Biochemist: The target is LptC, the periplasmic protein of the LPS export ABC transporter, from Flavobacteriales. How does the starting 92-residue minibinder sit on it?

Target: MNRPTHFLNFVAALILLLSLSCKENFAQLKTINQFDALPIGEADTIRVVYTEFAKTIAVLTAPKNIDYTNQPFPYSEFPNGVQVVLYDEYSKETHVKADYGIMYSKTSVVDLRGNVSITTPEGAVLNTSQLYWDINKEWVFTQEYFTFKNEDYDIAAYILDASRSFDKITTGPLVGNVLVEEE

Starting binder: MKIYQDKITVDGEEFYVVAVVDKEKIRVLVFTEEGEPVLVPVLPYPAKLEEGKPIPARYRFLETDYSPEKKEKIKKEALKFAKKVLKIVLAQ

Here is the predicted structure of the unmutated complex.
Amino acid sequence: MNRPTHFLNFVAALILLLSLSCKENFAQLKTINQFDALPIGEADTIRVVYTEFAKTIAVLTAPKNIDYTNQPFPYSEFPNGVQVVLYDEYSKETHVKADYGIMYSKTSVVDLRGNVSITTPEGAVLNTSQLYWDINKEWVFTQEYFTFKNEDYDIAAYILDASRSFDKITTGPLVGNVLVEEE
Amino acid sequence: MKIYQDKITVDGEEFYVVAVVDKEKIRVLVFTEEGEPVLVPVLPYPAKLEEGKPIPARYRFLETDYSPEKKEKIKKEALKFAKKVLKIVLAQ
Repeated sequence: MNRPTHFLNFVAALILLLSLSCKENFAQLKTINQFDALPIGEADTIRVVYTEFAKTIAVLTAPKNIDYTNQPFPYSEFPNGVQVVLYDEYSKETHVKADYGIMYSKTSVVDLRGNVSITTPEGAVLNTSQLYWDINKEWVFTQEYFTFKNEDYDIAAYILDASRSFDKITTGPLVGNVLVEEE
Repeated sequence: MKIYQDKITVDGEEFYVVAVVDKEKIRVLVFTEEGEPVLVPVLPYPAKLEEGKPIPARYRFLETDYSPEKKEKIKKEALKFAKKVLKIVLAQ
């Protein structure tokens, strides 16, 4: 009973991989494999402390992490919520939280979703349904509706680009549904 | 929520396309090979998945050094990937 694997490579070269179809089948097979790839693992009750020069700079907590760092563009998920406390050079805290997160480990870009909030030590509060955060560039941005409030501003808009400290803020046109003013 | 990805090449440069799919939306991001974000969806109003056809989404370029022709090619590849992902999602 012969199943010659080298002849199956020849015959698979004749069949050229599974179906007698055109190159659409090869592209579909490649896509299916990428979409169905399993994670490396899961972890529960996550607490990660980030340090620089023996100082804590961030603490991340989450109920669950799913590790997809085996993907060509590696990432991990926080499907049941995520919280990050960031410490500035004076040990003051910025609190970040969301119902769901995707961390793209190649670039330190995080995609936060669901009841997203950032609270700075100066009392500024950003709220949105979705926020991209580039941790290394200290840049937050979204194309979704957001509210931002501090001592000087109480605004709402679509489209935000801001530094993490909110000392530089660029928005799209302000949305008037939040105010009772008429103009 | 489901995440799909692929690799594209535009004018000899490789990019990652990453689709994040929830109940109502497919959002596609594009990153350089080094991981710099290039393209993000712009949603001045929520894009929806319509049965049988996608609602057009707008995209914002974050990298300003690309020619308009290259930006258009990158956007076309992102939309092509979104349509592929939509077919897979609807088949499930």

Structural biologist: Its strands and loops lie mainly against the target's strands. Binder Ile3, Val18, Val20, Leu29 and Phe31 cover a patch including target Phe73, Tyr75, Ile102, Tyr104 and Tyr132, with salt bridges nearby. All structures and binding changes here are computed predictions, not observations.

Biochemist: The first trial is M1F+F81D+V85N+I88V. Binder Met1 rests on target Tyr100 and Arg113. In the binder's helix, Ile88 meets target Phe35, Phe81 grazes it, and Val85 has no steady contact. Does this make a better binder?

Structural biologist: No, a worse one is predicted, with no reliable pose. Polar replacements may destabilize the helix, but no single change can be blamed.

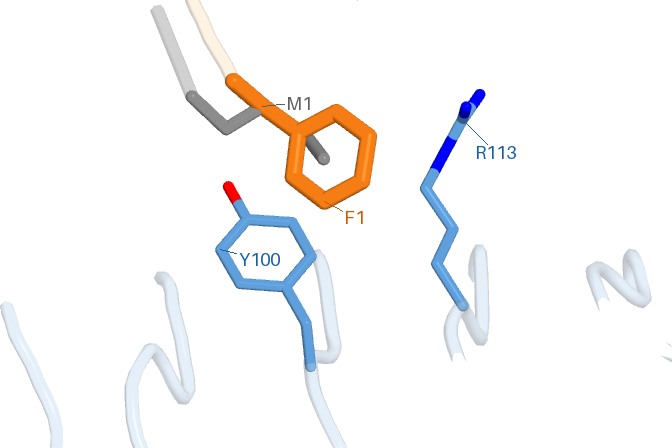
M1F near target Tyr100 and Arg113, with the old side chain gray, the new one orange and target residues blue. Here and below, any dashes link polar atoms that lie close in one sampled model; the text goes by what most predictions agree on, which may be fewer bonds.

Biochemist: Binder Arg60 forms a salt bridge with target Asp161. Is binding enhanced by R60K?

Structural biologist: No, predicted binding is essentially unaltered. Lysine keeps the bridge, which may suffice, although polar contacts with target Lys106 and Lys137 disappear elsewhere. The starting design remains the incumbent, our best so far.

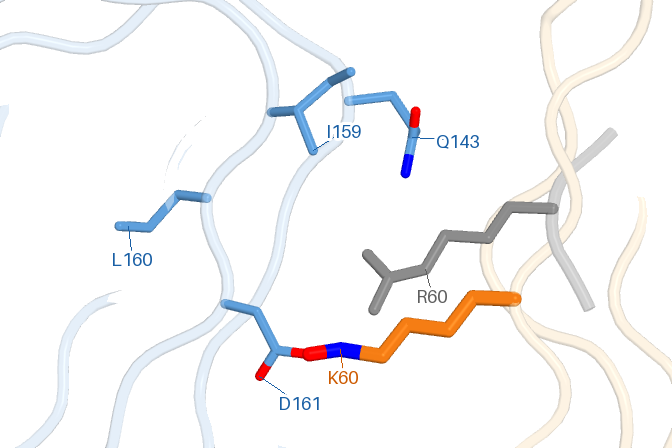
R60K beside target Gln143, Ile159, Leu160 and Asp161.

Biochemist: Binder Ile3 touches target Tyr75, Glu77 and Ile102, and Val20 touches target Ile102 and Arg113. Gly35's backbone hydrogen-bonds to target Thr107, while Pro41 skims target Tyr132 and Gln143. In which direction does I3K+V20F+G35D+P41T push binding?

Structural biologist: Downward, in the prediction. Lys3 pairs with target Glu77 but leaves Ile102, Phe20 adds target Tyr104, Asp35 meets target Phe73 and Lys106, and Thr41 stays marginal. The pose shifts and binder Val18 loses target Tyr104, so the new contacts may cost established ones.

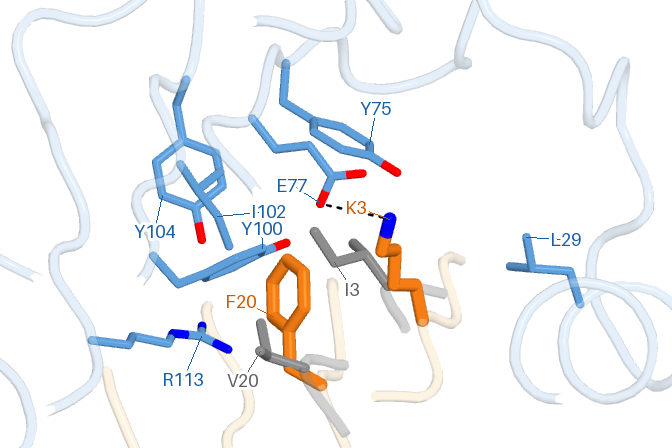
I3K+V20F with target Tyr75, Glu77, Ile102, Tyr104 and Arg113.

Biochemist: Lys7, in the binder's first strand, has no lasting target contact. Does K7I gain or lose affinity against the incumbent?

Structural biologist: It gains predicted affinity and is carried forward. Ile7 has no lasting contact either, so the interface doesn't explain this. Isoleucine's preference for strands might stabilize the binder.

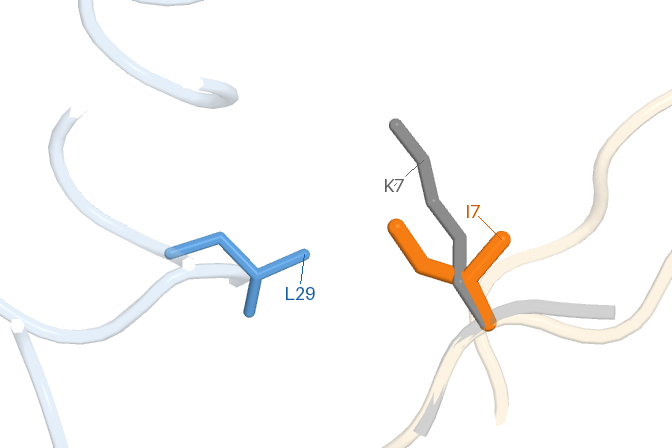
K7I and target Leu29, with the old binder laid onto the new pose.

Biochemist: Binder Val20 sits on target Ile102 and Arg113, Leu29 on target Tyr132, and Phe31 on target Phe73, Tyr104 and Thr107. Val28 has no steady partner. Will the target be bound less tightly after V20Y+V28Y+L29V+F31N?

Structural biologist: Yes, far less tightly by prediction, and no dependable pose emerges. Shrinking two hydrophobic side chains while enlarging two others plausibly spoils the fit.

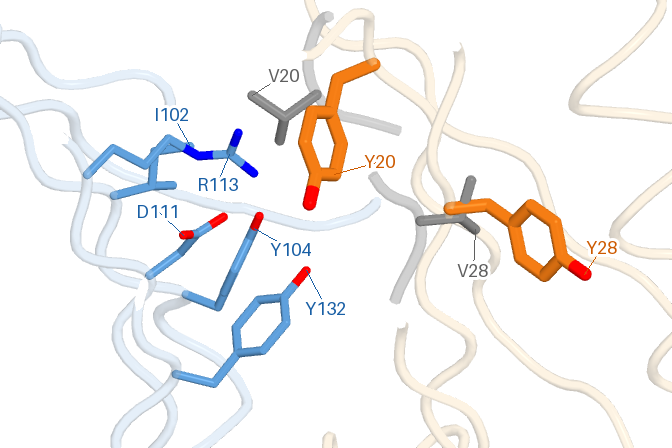
V20Y+V28Y laid onto the earlier pose, near target Ile102, Arg113 and Tyr132.

Biochemist: Next is Q5R+R27Q+R60A+L62M. Binder Gln5 touches target Pro72 and Phe73, hydrogen-bonding to the latter's backbone. Arg27 pairs with target Glu144 near Arg113, Arg60 meets target Gln143 and Asp161, and Leu62 covers target Trp139 and Phe141. Is this a better binder?

Structural biologist: No, it is modelled as far worse. In a shifted pose, Arg5 keeps the backbone bond and Gln27 bonds to target Arg113 and Tyr132, but Ala60 and Met62 disengage. Losing that edge may be the main cost.

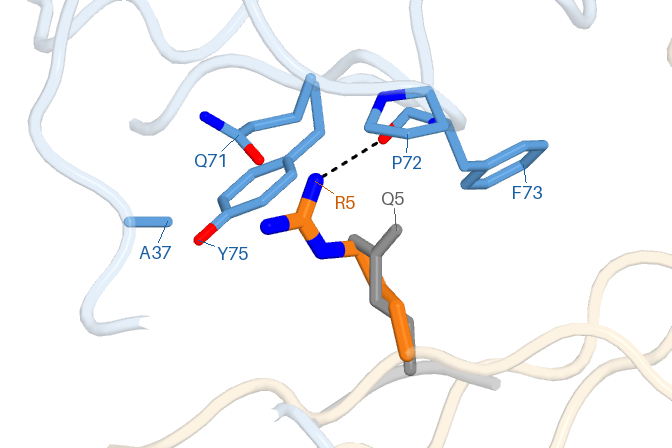
Q5R among target Gln71, Pro72, Phe73 and Tyr75.

Biochemist: Binder Val20 lies against target Ile102 and Arg113. Does V20I alone enhance binding?

Structural biologist: No, predicted binding is greatly diminished. Though larger, Ile20 only brushes those residues and target Tyr104 and Asp111. The site probably lacks room, consistent with the losing combinations containing phenylalanine or tyrosine here.

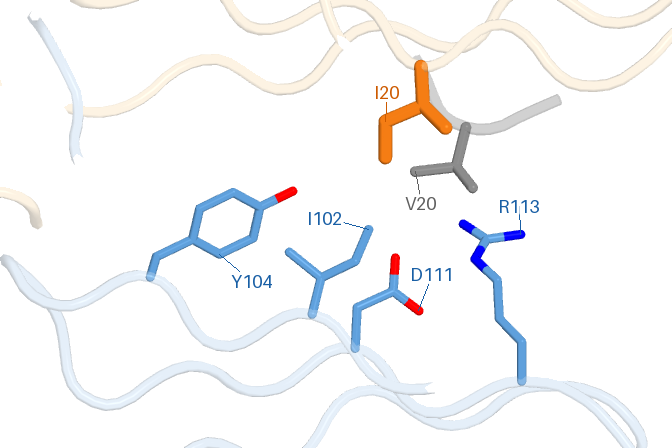
V20I facing target Ile102, Tyr104, Asp111 and Arg113.

Biochemist: Arg58, in the binder's fifth strand, lacks a steady target contact. Which way does R58Y push binding?

Structural biologist: Downward, as computed. Tyr58 reaches target Gln143, but the pose moves and binder Leu62 loses target Trp139. Accommodating the ring may disturb neighboring packing.

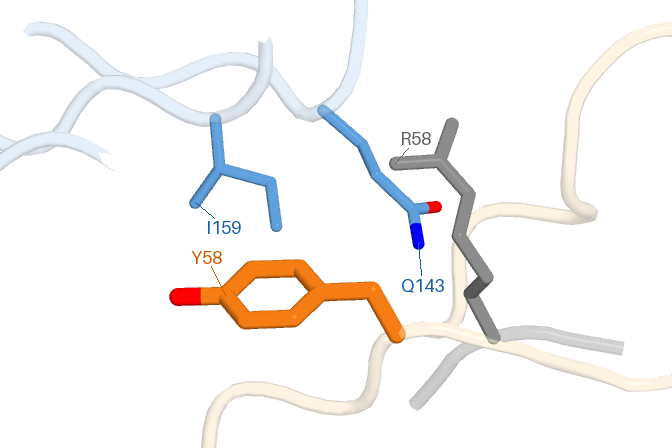
R58Y near target Gln143 and Ile159, with the old binder laid onto the new pose.

Biochemist: Binder Leu29 contacts target Tyr132, and Leu62 target Trp139 and Phe141. Gly35 grazes target Lys106 and Thr107, while Arg58 has no regular partner. Does L29K+G35S+R58L+L62I gain or lose affinity?

Structural biologist: It loses much predicted affinity, and its placement is uncertain. Burying lysine's charge in an aromatic patch is a plausible cause, though it isn't tested alone.

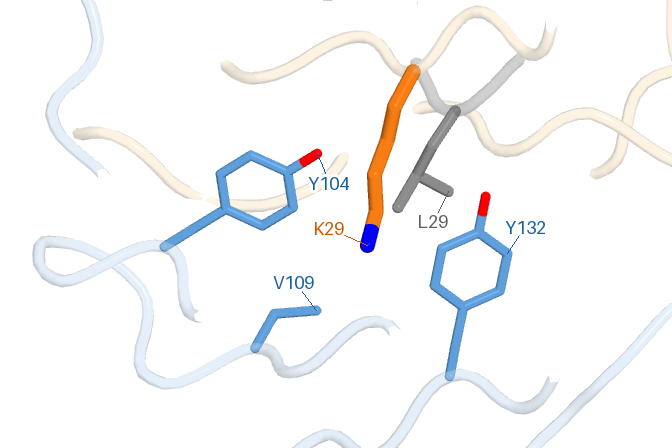
L29K with target Tyr104, Val109 and Tyr132.

Biochemist: Val42, in the binder's fourth strand, leans on target Gln143. Will the target be held less tightly after V42Y?

Structural biologist: Yes, less tightly, the model predicts. Tyr42 contacts target Ile159 instead, perhaps because the ring cannot fit where valine sits.

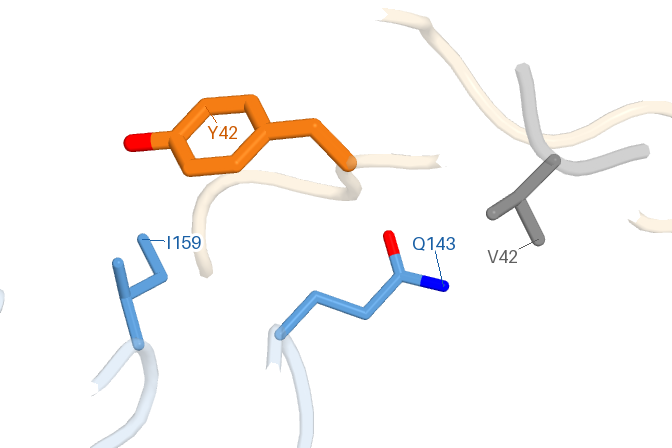
V42Y near target Gln143 and Ile159, with the old binder laid onto the new pose.

Biochemist: Binder Gln5 lies against target Pro72 and Phe73, bonding to the Phe73 backbone. Does Q5E make a better binder?

Structural biologist: No, a far worse one is predicted, without a trustworthy pose. Glutamate has a similar shape but cannot donate a hydrogen bond. The backbone probably needs a donor, which would also explain why arginine keeps that bond.

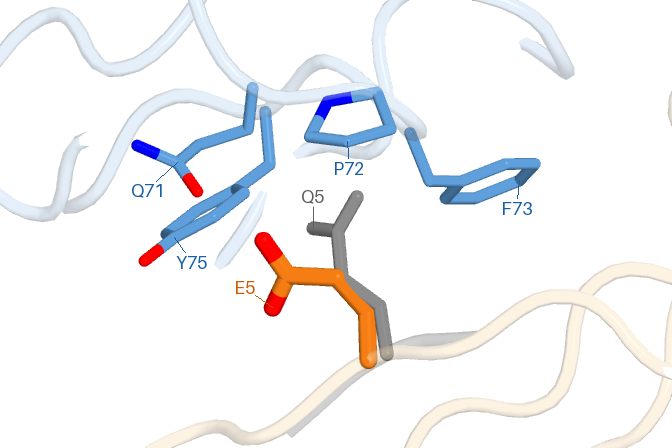
Q5E beside target Gln71, Pro72, Phe73 and Tyr75.

Biochemist: Binder Asp22 has no steady contact, Leu29 meets target Tyr132, Glu36 pairs with target Lys137, and Arg60 engages target Gln143 and Asp161. Is binding enhanced by D22E+L29F+E36M+R60S?

Structural biologist: No, computed binding is sharply diminished, and the pose is unresolved. Removing two salt-bridging side chains could contribute, as could crowding by Phe29.

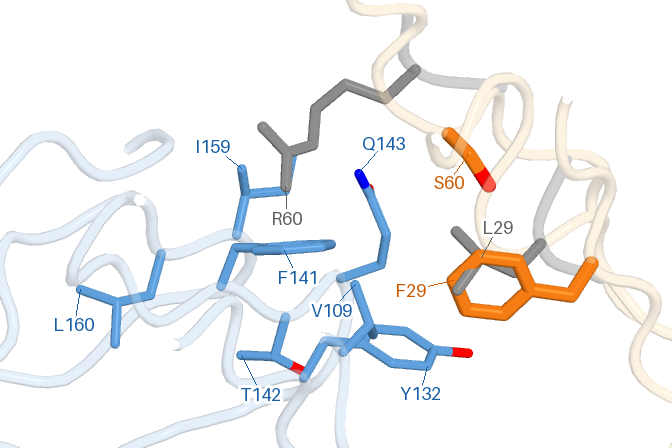
R60S+L29F with target Tyr132, Phe141, Gln143 and Ile159.

Biochemist: Glu36, in a binder loop, has that salt bridge to target Lys137. In which direction does E36Q push binding?

Structural biologist: Upward in the prediction, making this the incumbent. Gln36 hardly reaches Lys137, and binder Leu62 loses target Trp139. However, binder Leu29 gains target Phe141, Arg58 pairs with target Glu144, and Arg60 bonds to target Thr142's backbone. These gains may outweigh one salt bridge.

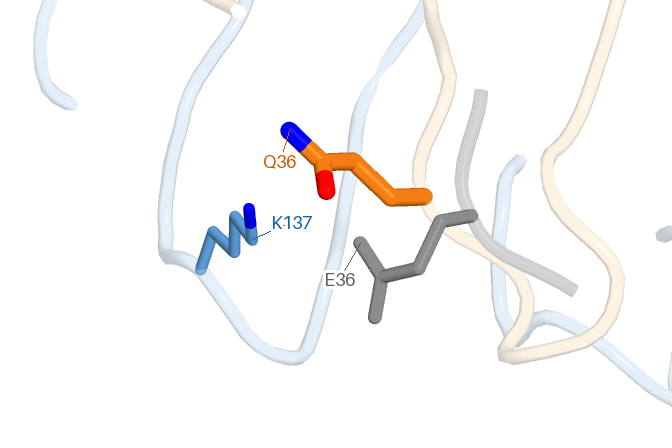
E36Q beside target Lys137.

Biochemist: Binder Arg27 touches target Gln130 and pairs with Glu144, close to the target's positive Arg113. Pro41 has no steady partner, Arg58 engages target Gln143 and Glu144, and Leu62 rests on target Phe141. Does R27H+P41M+R58K+L62R gain or lose affinity?

Structural biologist: It gains predicted affinity, and all four replacements are kept. His27 hydrogen-bonds to target Arg113 and Glu144, while Arg62 retains target Phe141 and adds a bridge to Asp161. Met41 stays unengaged, and Lys58 only skims target Gln143. Reduced repulsion and the new bridge could explain the gain, but neither is isolated.

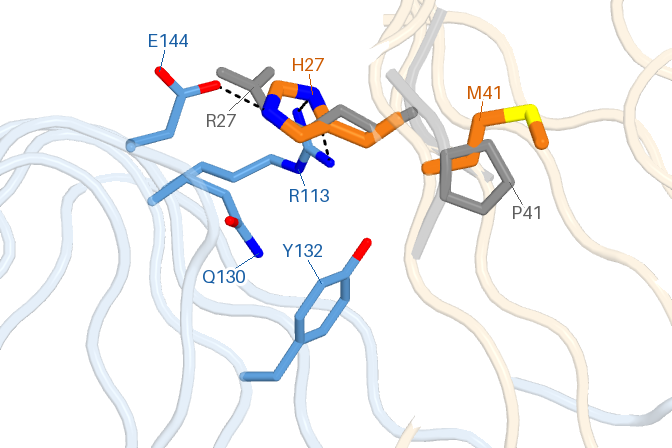
R27H+P41M with target Arg113, Gln130, Tyr132 and Glu144.

Biochemist: Binder Gly35 lightly touches target Lys106 and Thr107. Will the target be bound less tightly after G35R?

Structural biologist: No, about equally tightly as modelled, so the incumbent stays. Arg35 settles against both residues, but binder Tyr16 loses its hydrogen bond to Lys106, possibly cancelling the benefit.

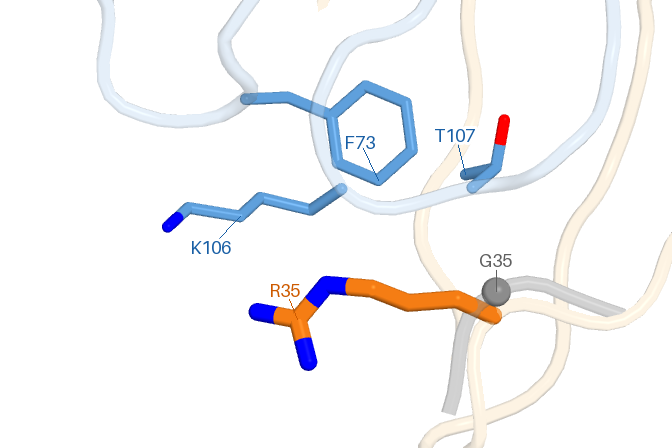
G35R near target Phe73, Lys106 and Thr107.

Biochemist: Binder Lys58 just grazes target Gln143. Does K58L make a better binder?

Structural biologist: No, predicted binding is about the same, and lysine stays. Leu58 lies against Gln143 and bonds to it through its own backbone, while binder Val40 loses target Phe141, perhaps an even trade.

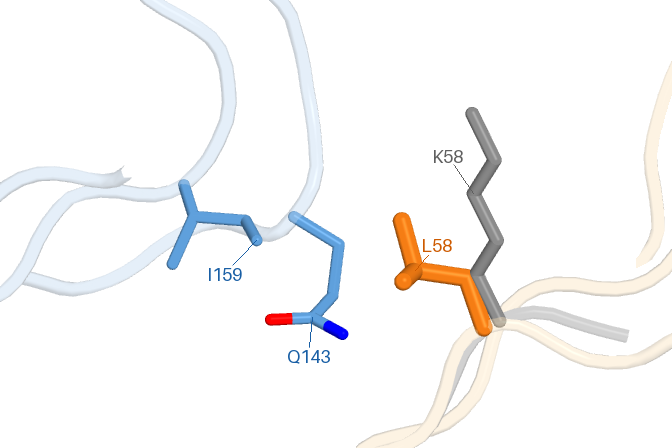
K58L beside target Gln143 and Ile159.

Biochemist: Which design is best overall?

Structural biologist: The one carrying K7I+R27H+E36Q+P41M+R58K+L62R. It is predicted to bind far better than the start, with a confidently modelled interface.

Final binder: MKIYQDIITVDGEEFYVVAVVDKEKIHVLVFTEEGQPVLVMVLPYPAKLEEGKPIPAKYRFRETDYSPEKKEKIKKEALKFAKKVLKIVLAQ

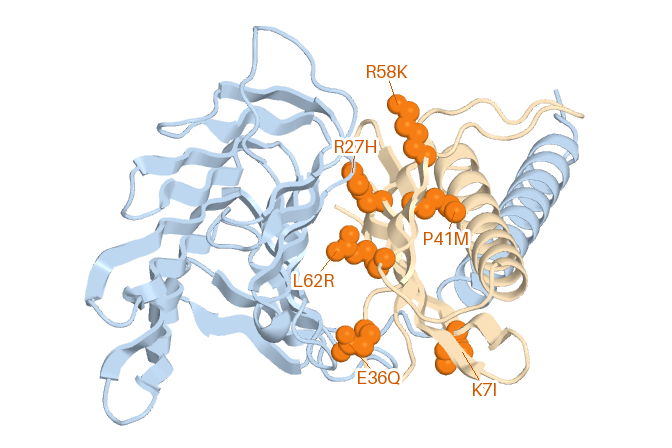
The final complex, with the target pale blue, the binder pale orange and changed side chains as orange spheres.

Biochemist: What does this target want from a binder?

Structural biologist: The predictions favor keeping binder Ile3, Val18, Leu29 and Phe31 as hydrophobic cover for the target's aromatic patch, with a compact valine at 20 and a hydrogen-bond donor at 5. Arginine or lysine at 60 suits target Asp161, and isoleucine at 7 and neutral glutamine at 36 each help. His27 beside target Arg113 and Arg62 beside target Asp161 are favored only as part of a combination.

They disfavor extra bulk at binder position 20, glutamate at 5, and tyrosine at 42 or 58. Combined replacements also caution, less directly, against polar residues at 29 and 31 and against removing the positive charge at 60.